Mutating a nanobody against a YjbQ family protein

The target was a YjbQ family protein, with this sequence: MSRVGYGRSRRRRRSGSGYNTRVQETLRVRTRKKYEVLDLTREVAAVVGRARVGEGLCTVFVRHATAAIVINENADAGVRADIVAALDKLFPEGVWEHDRVDDNGAAHLKAAFLGPSESVPVRDGRLALGTWQGIALVECDGPREREVLVDVRA

The starting nanobody, numbered sequentially along its chain, was: QVQLQESGGGLVQAGGSLRLSCAASGRTLDSYVMGWFRQAPGKEREFVAAIKWRNGNTKYVDSVKGRFTISRDNSKNTVYLEMNSLKPEDTAVYYCGARDRSSGYPLYPEFYDYWGQGTQVTVSS

Folding the sequences together gives this model.
Amino acid sequence: MSRVGYGRSRRRRRSGSGYNTRVQETLRVRTRKKYEVLDLTREVAAVVGRARVGEGLCTVFVRHATAAIVINENADAGVRADIVAALDKLFPEGVWEHDRVDDNGAAHLKAAFLGPSESVPVRDGRLALGTWQGIALVECDGPREREVLVDVRA
Amino acid sequence: QVQLQESGGGLVQAGGSLRLSCAASGRTLDSYVMGWFRQAPGKEREFVAAIKWRNGNTKYVDSVKGRFTISRDNSKNTVYLEMNSLKPEDTAVYYCGARDRSSGYPLYPEFYDYWGQGTQVTVSS
Repeated sequence: MSRVGYGRSRRRRRSGSGYNTRVQETLRVRTRKKYEVLDLTREVAAVVGRARVGEGLCTVFVRHATAAIVINENADAGVRADIVAALDKLFPEGVWEHDRVDDNGAAHLKAAFLGPSESVPVRDGRLALGTWQGIALVECDGPREREVLVDVRA
Repeated sequence: QVQLQESGGGLVQAGGSLRLSCAASGRTLDSYVMGWFRQAPGKEREFVAAIKWRNGNTKYVDSVKGRFTISRDNSKNTVYLEMNSLKPEDTAVYYCGARDRSSGYPLYPEFYDYWGQGTQVTVSS
């Protein structure tokens, strides 16, 4: 036994083949509204495809305090509208301590409660999303240019 | 390995109806999502409708909701698109696509593994 965990059912590992241990790319996304839900599934899937990671994990992280990443049924306009409406109901404008600093306290809370990242398994070189799942950026304080890091690891 | 053949396209006046068929061969479709896409000249291929074979769950683009119905017939290994209340903007080549459900998101053509050759639908005003 010269290799831990190689499993005899697998053929010998092929060196130099078409996959990597880790790839990171930054997506630059321009939002056009104060609040919006933007589908990034196509862009993230393209990064995963270029990464040539067969089995692994894809993490999507927005590098901003007032935007968030969610995985949901982004293709449904109703779901997108409901996300915005629910956040508005939970976090009304103008009543937060941070408003005294930047007048955007609601944006910070919306983003904090949704979270800045999501992770998706990679299987057979593809995102292992369910049939109706997509990856979305939720803009909570736009319009702005947002940086979204896509990190794909074996 | 999965072969798809569309049929049922043609010329129809606005307000009319057509039924498209997509016959599949090669493998059972139990793990597949079947989709209809359309492409007008000079435009990208766009999503119309999808059905998850195993449970019959469907998704439609908003512009066709209430007018189009996707369905399947397991005994014939065939997917249908019933198109009612047709409008000139529905004019396109309609393509049937198939993909393994492990691929996820059904709205984009690059996630589909197999395609038919397409059938033309023309809606005259």

All structures and binding effects were predicted by scoring computer-generated interfaces, and none was measured.

The first candidate, T58V+Y105R, reduced predicted binding relative to the starting nanobody, which remained the template, the best design so far. Binder T58 in CDR2 had only grazed target W132, whereas Y105 in CDR3 had hydrogen-bonded to target D39 and the backbone of A75 while packing against D39, T41, A75, W132, Q133 and G134. The candidate could not be placed reliably on the target. Losing the tyrosine seemed the likelier cause, though the mutations were not separated.

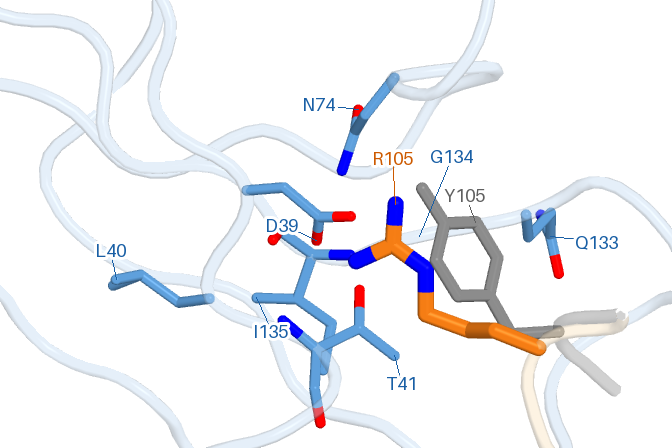
Y105R overlaid on the template's pose near target D39, T41 and Q133, with the old side chain gray, the new one orange and target residues blue. Only one of the repeated predictions is pictured each time, with dashes for its possible hydrogen bonds; only those that persist from model to model count as bonds in the text.

With A50Y, the modelled interface deteriorated, and the template stayed. The small methyl group of binder A50, in CDR2, had rested against target W132. No dependable pose emerged with tyrosine, suggesting that there was too little room for a second ring at this spot.

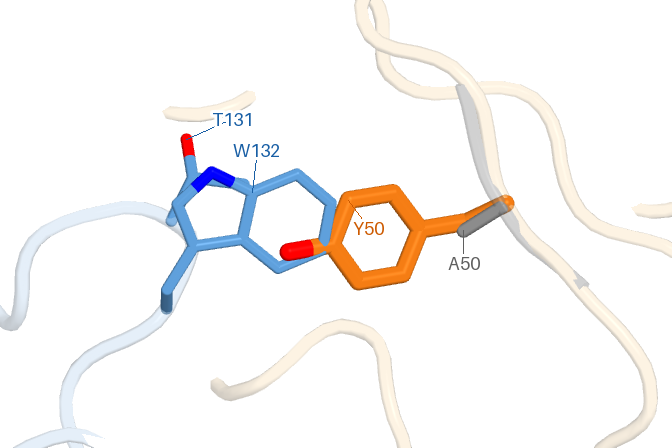
A50Y overlaid on the template's pose, with target T131 and W132.

L107P was inferior by the score and was dropped. Binder L107 in CDR3 had packed on target A75, and the proline version had no well-defined binding position. Proline reaches less far than leucine and restricts the backbone, so it may have both withdrawn that contact and distorted the loop.

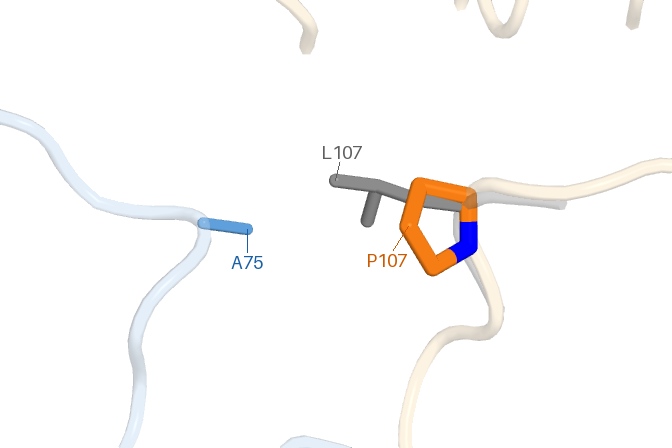
L107P overlaid on the template's pose, with target A75.

Computed binding went down with Y105F, leaving the template in place. Phenylalanine kept the ring of binder Y105 but lacked the hydroxyl, the group suited to hydrogen bonding with target D39. That small deletion was enough to make the pose uncertain, which implied that the site needed a polar tip as well as an aromatic surface.

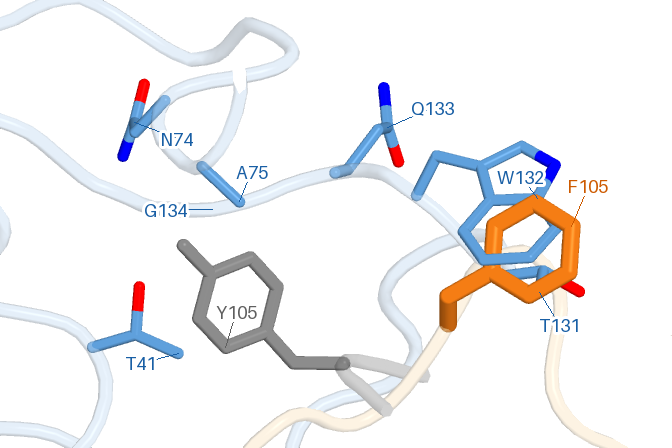
Y105F overlaid on the template's pose, with target residues including T41, A75 and W132.

R101M left predicted binding essentially unchanged and was not adopted. Binder R101 in CDR3 had brushed target L129 and T131, and methionine brushed only T131. Since a neutral side chain served about equally well, the arginine's charge apparently contributed little.

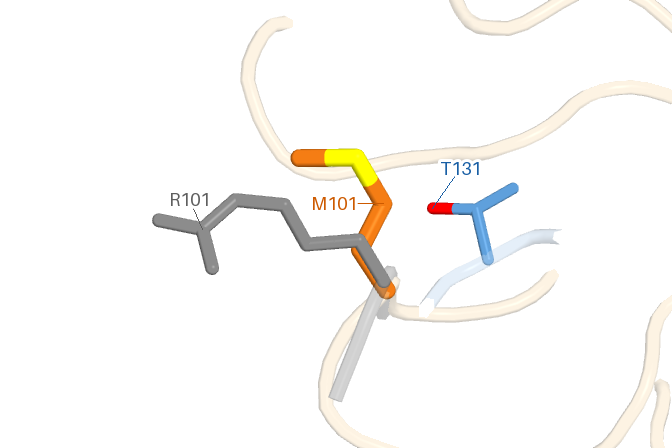
R101M beside target T131.

Y105W was predicted to be damaging and was discarded. Tryptophan offered a larger ring system and a hydrogen-bond donor, yet it gave no reliable pose. Its donor sits in a different place from the tyrosine hydroxyl. With arginine and phenylalanine also faring worse, the likely lesson was that binder position 105 needed tyrosine's particular geometry to lie between target T41 and W132 while reaching D39.

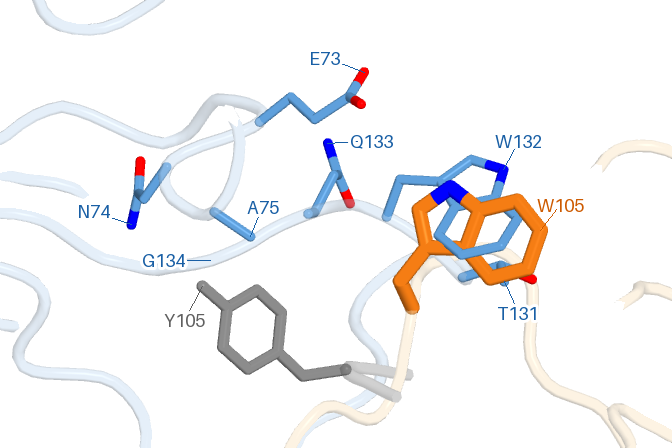
Y105W overlaid on the template's pose, with target residues including A75, W132 and Q133.

For S103E+G104Y, predicted binding was reduced, and neither CDR3 mutation was kept. Binder S103 had hydrogen-bonded to and packed on target R126, while G104 lay lightly against the target loop at L129, G130 and T131. Glutamate might in principle have paired with the arginine, but the candidate's placement was unresolved. A bulky ring in place of glycine could have crowded the loop, although either mutation might have been responsible.

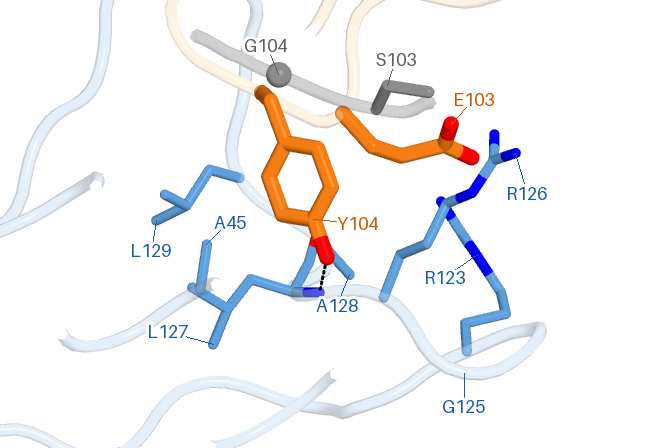
G104Y and S103E, with target residues including R123, R126 and L129.

The modelled interface deteriorated with E110D, so glutamate was retained. Binder E110 in CDR3 had formed a salt bridge with R42 on a target helix. Aspartate carries the same charge on a chain shorter by a methylene, and it yielded no trustworthy pose. Reach therefore seemed to matter along with charge.

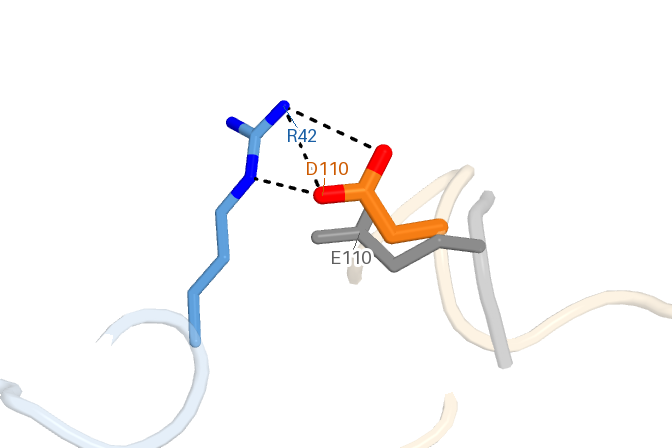
E110D beside target R42.

P109K lowered computed binding and was set aside. Binder P109 in CDR3 had no persistent contact with the target, so lost contacts did not explain the result or the uncertain pose. Proline may have held the loop in shape, or lysine may have brought an unfavorable positive charge near target R42.

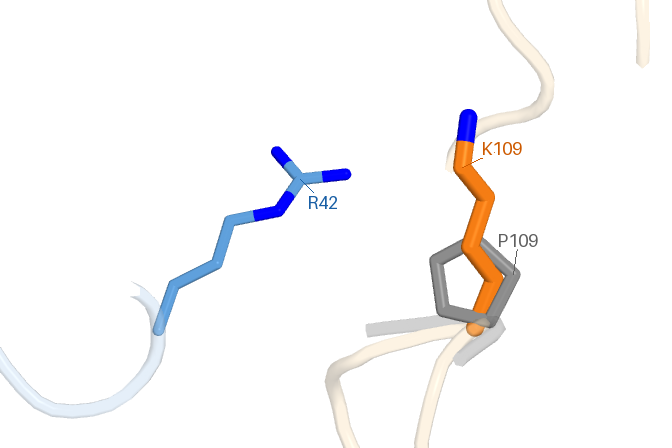
P109K overlaid on the template's pose, with target R42.

R101F+S103F improved predicted binding and became the template. Binder F103 gave up the serine's hydrogen bond to target R126 but packed across R123, D124 and R126. Arginine has a flat charged head and a hydrocarbon stem, both of which can suit an aromatic ring. Binder F101, replacing a loosely engaged arginine, made a hydrogen bond through its backbone to target T131, and binder G104 gained a backbone-to-backbone hydrogen bond with target L129. CDR3 appeared to sit more snugly, though this candidate could not divide the credit between its mutations.

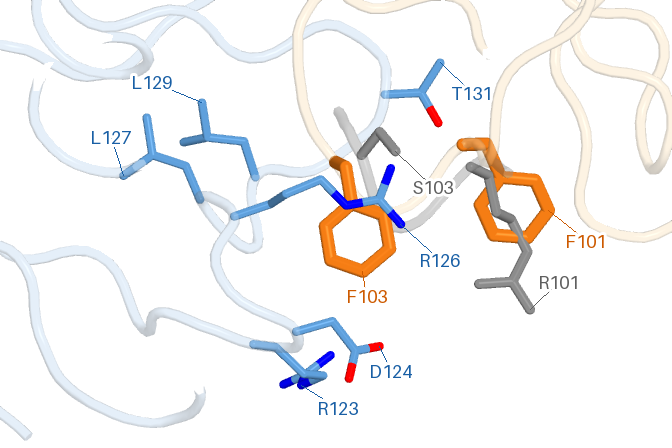
S103F and R101F, with target residues including R123, D124, R126 and T131.

P106Y+E110R was far inferior to the new template by the score and was rejected. Binder P106 had packed on target W132, and E110 had paired with target R42. The candidate replaced a compact, rigid residue with a large one and turned an attractive charge pair into a potentially repulsive one. Either change could have accounted for the lack of a credible pose.

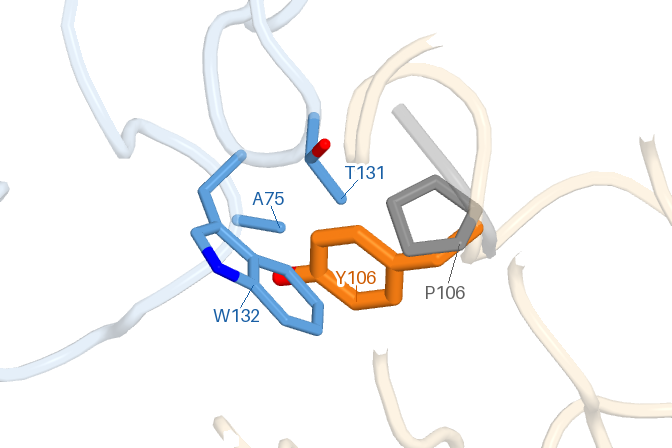
P106Y overlaid on the template's pose, with target A75, T131 and W132.

Computed binding went down sharply with G104N, and glycine stayed. The backbone of binder G104 had hydrogen-bonded to that of target L129, but with asparagine the complex could not be modelled with confidence. Glycine permits close approach and unusual backbone angles. A need for either would fit both this result and the earlier candidate containing G104Y.

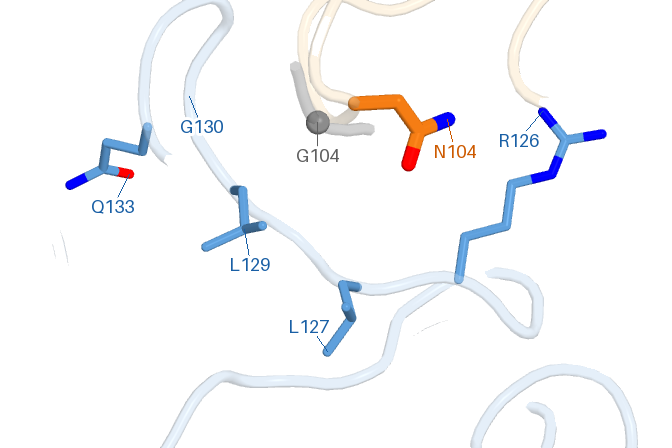
G104N, with target residues including R126, L129 and G130.

F103P was predicted to be severely damaging and went no further. It removed the binder ring that had covered target R123, D124 and R126, and no stable placement was found. Proline probably also constrained the backbone just before binder G104, where the two chains met closely.

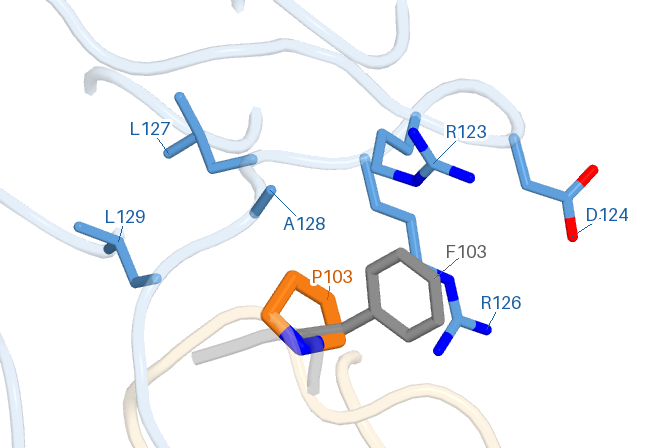
F103P, with target residues including R123, D124 and R126.

F103L also reduced predicted binding, though less drastically, and the template was kept. Leucine still packed on target R126 but no longer on R123 or D124, and new packing of binder P106 on target T131 did not compensate. Hydrophobicity alone seemed insufficient here, with the broad, flat ring covering more of the target loop.

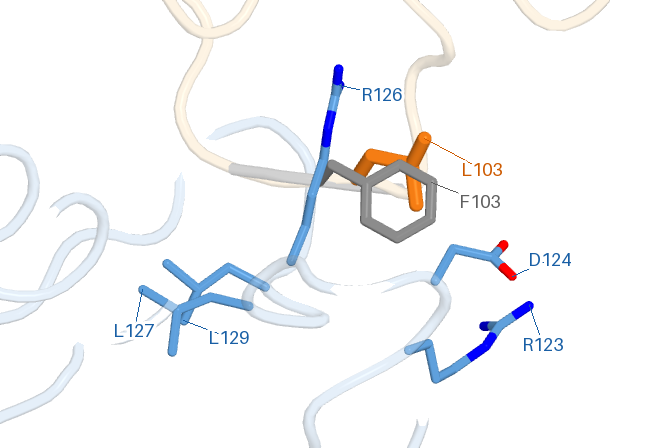
F103L, with target residues including R123, D124 and R126.

With S102N, the modelled interface improved, and the mutation joined the template. Both serine and asparagine at this CDR3 position only skimmed target L127, A128 and L129, so their own contacts did not explain the gain. Elsewhere, binder K52 in CDR2 acquired a hydrogen bond to target T131, hinting at an indirect adjustment in how the loops sat.

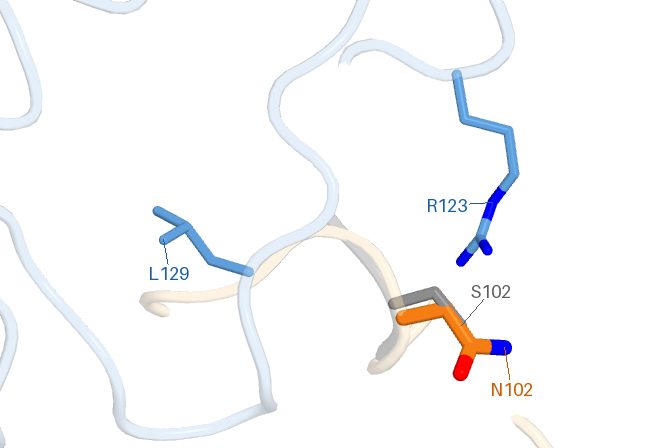
S102N, with target R123 and L129.

L107Y was predicted to be strongly advantageous and was carried forward. Leucine had packed only on target A75, whereas tyrosine kept that contact and extended to target W132. The added aromatic packing plausibly outweighed several losses: binder K59 stopped packing on target E73, although their salt bridge remained, binder F101 lost its backbone hydrogen bond to target T131, and binder F103 no longer packed on target D124. Together with L107P, this suggested that the position rewarded a large side chain with good reach.

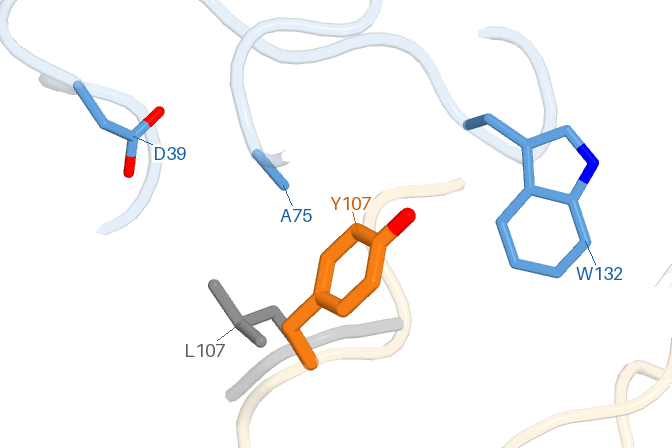
L107Y, with target D39, A75 and W132.

F103S, a return to the starting residue, greatly reduced predicted binding and was not retained. Serine restored the hydrogen bond to target R126 but gave up the ring's packing on R123 and R126. Binder F101 also lost its packing on target T131, and the backbone hydrogen bonds from binder G104 to target L129 and from binder Y105 to target T131 disappeared. This single mutation isolated the value of F103 in this template, where it seemed to seat the neighboring stretch of CDR3 as well as make contacts of its own.

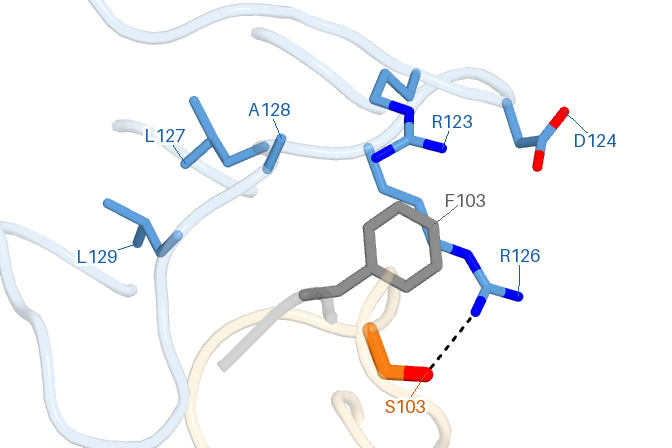
F103S, with target residues including R123, R126 and L129.

The best design overall carried R101F+S102N+S103F+L107Y. It was far superior to the starting nanobody by the score, and its interface was modelled with confidence.

Its sequence was: QVQLQESGGGLVQAGGSLRLSCAASGRTLDSYVMGWFRQAPGKEREFVAAIKWRNGNTKYVDSVKGRFTISRDNSKNTVYLEMNSLKPEDTAVYYCGARDFNFGYPYYPEFYDYWGQGTQVTVSS

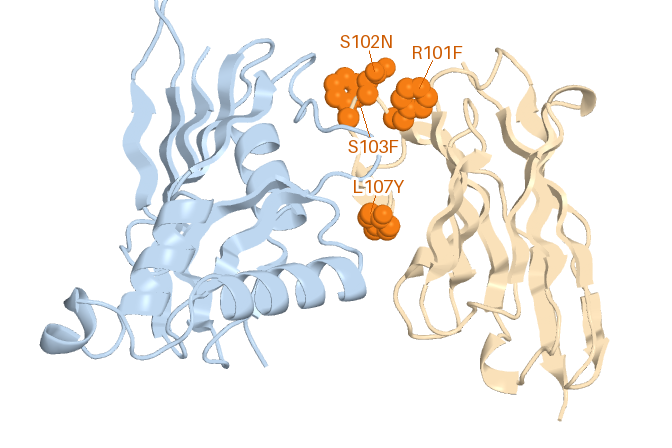
The whole final complex, with the target pale blue, the binder pale orange and side chains that differ from the start as orange spheres.

For this target, the predictions favored a CDR3 that combined aromatic packing with close backbone pairing. They called for tyrosine at binder position 105, its hydroxyl reaching target D39, and for phenylalanine at 103, lying across target R123 and R126. Between them, glycine at 104 suited the close approach to target L129. Around target W132, they favored tyrosine at binder position 107, which also covered target A75, alongside the compact A50 and P106. Asparagine was preferred to serine at binder position 102, apparently indirectly, while the separate value of F101 remained unsettled.

Around this core, the predictions favored a full-length glutamate at binder position 110 opposite target R42. Binder Y108 and F111 packed on the same target helix, and salt bridges joined binder K59 to target E73 and binder D113 to target R126, though none of those binder residues was varied. The mutations to avoid, by these predictions, were bulk at binder positions 50 and 104, proline at 103 or 107, a smaller side chain at 103, a shorter acid at 110, lysine in place of P109, and any of the tested substitutes for Y105, even the closely related aromatics.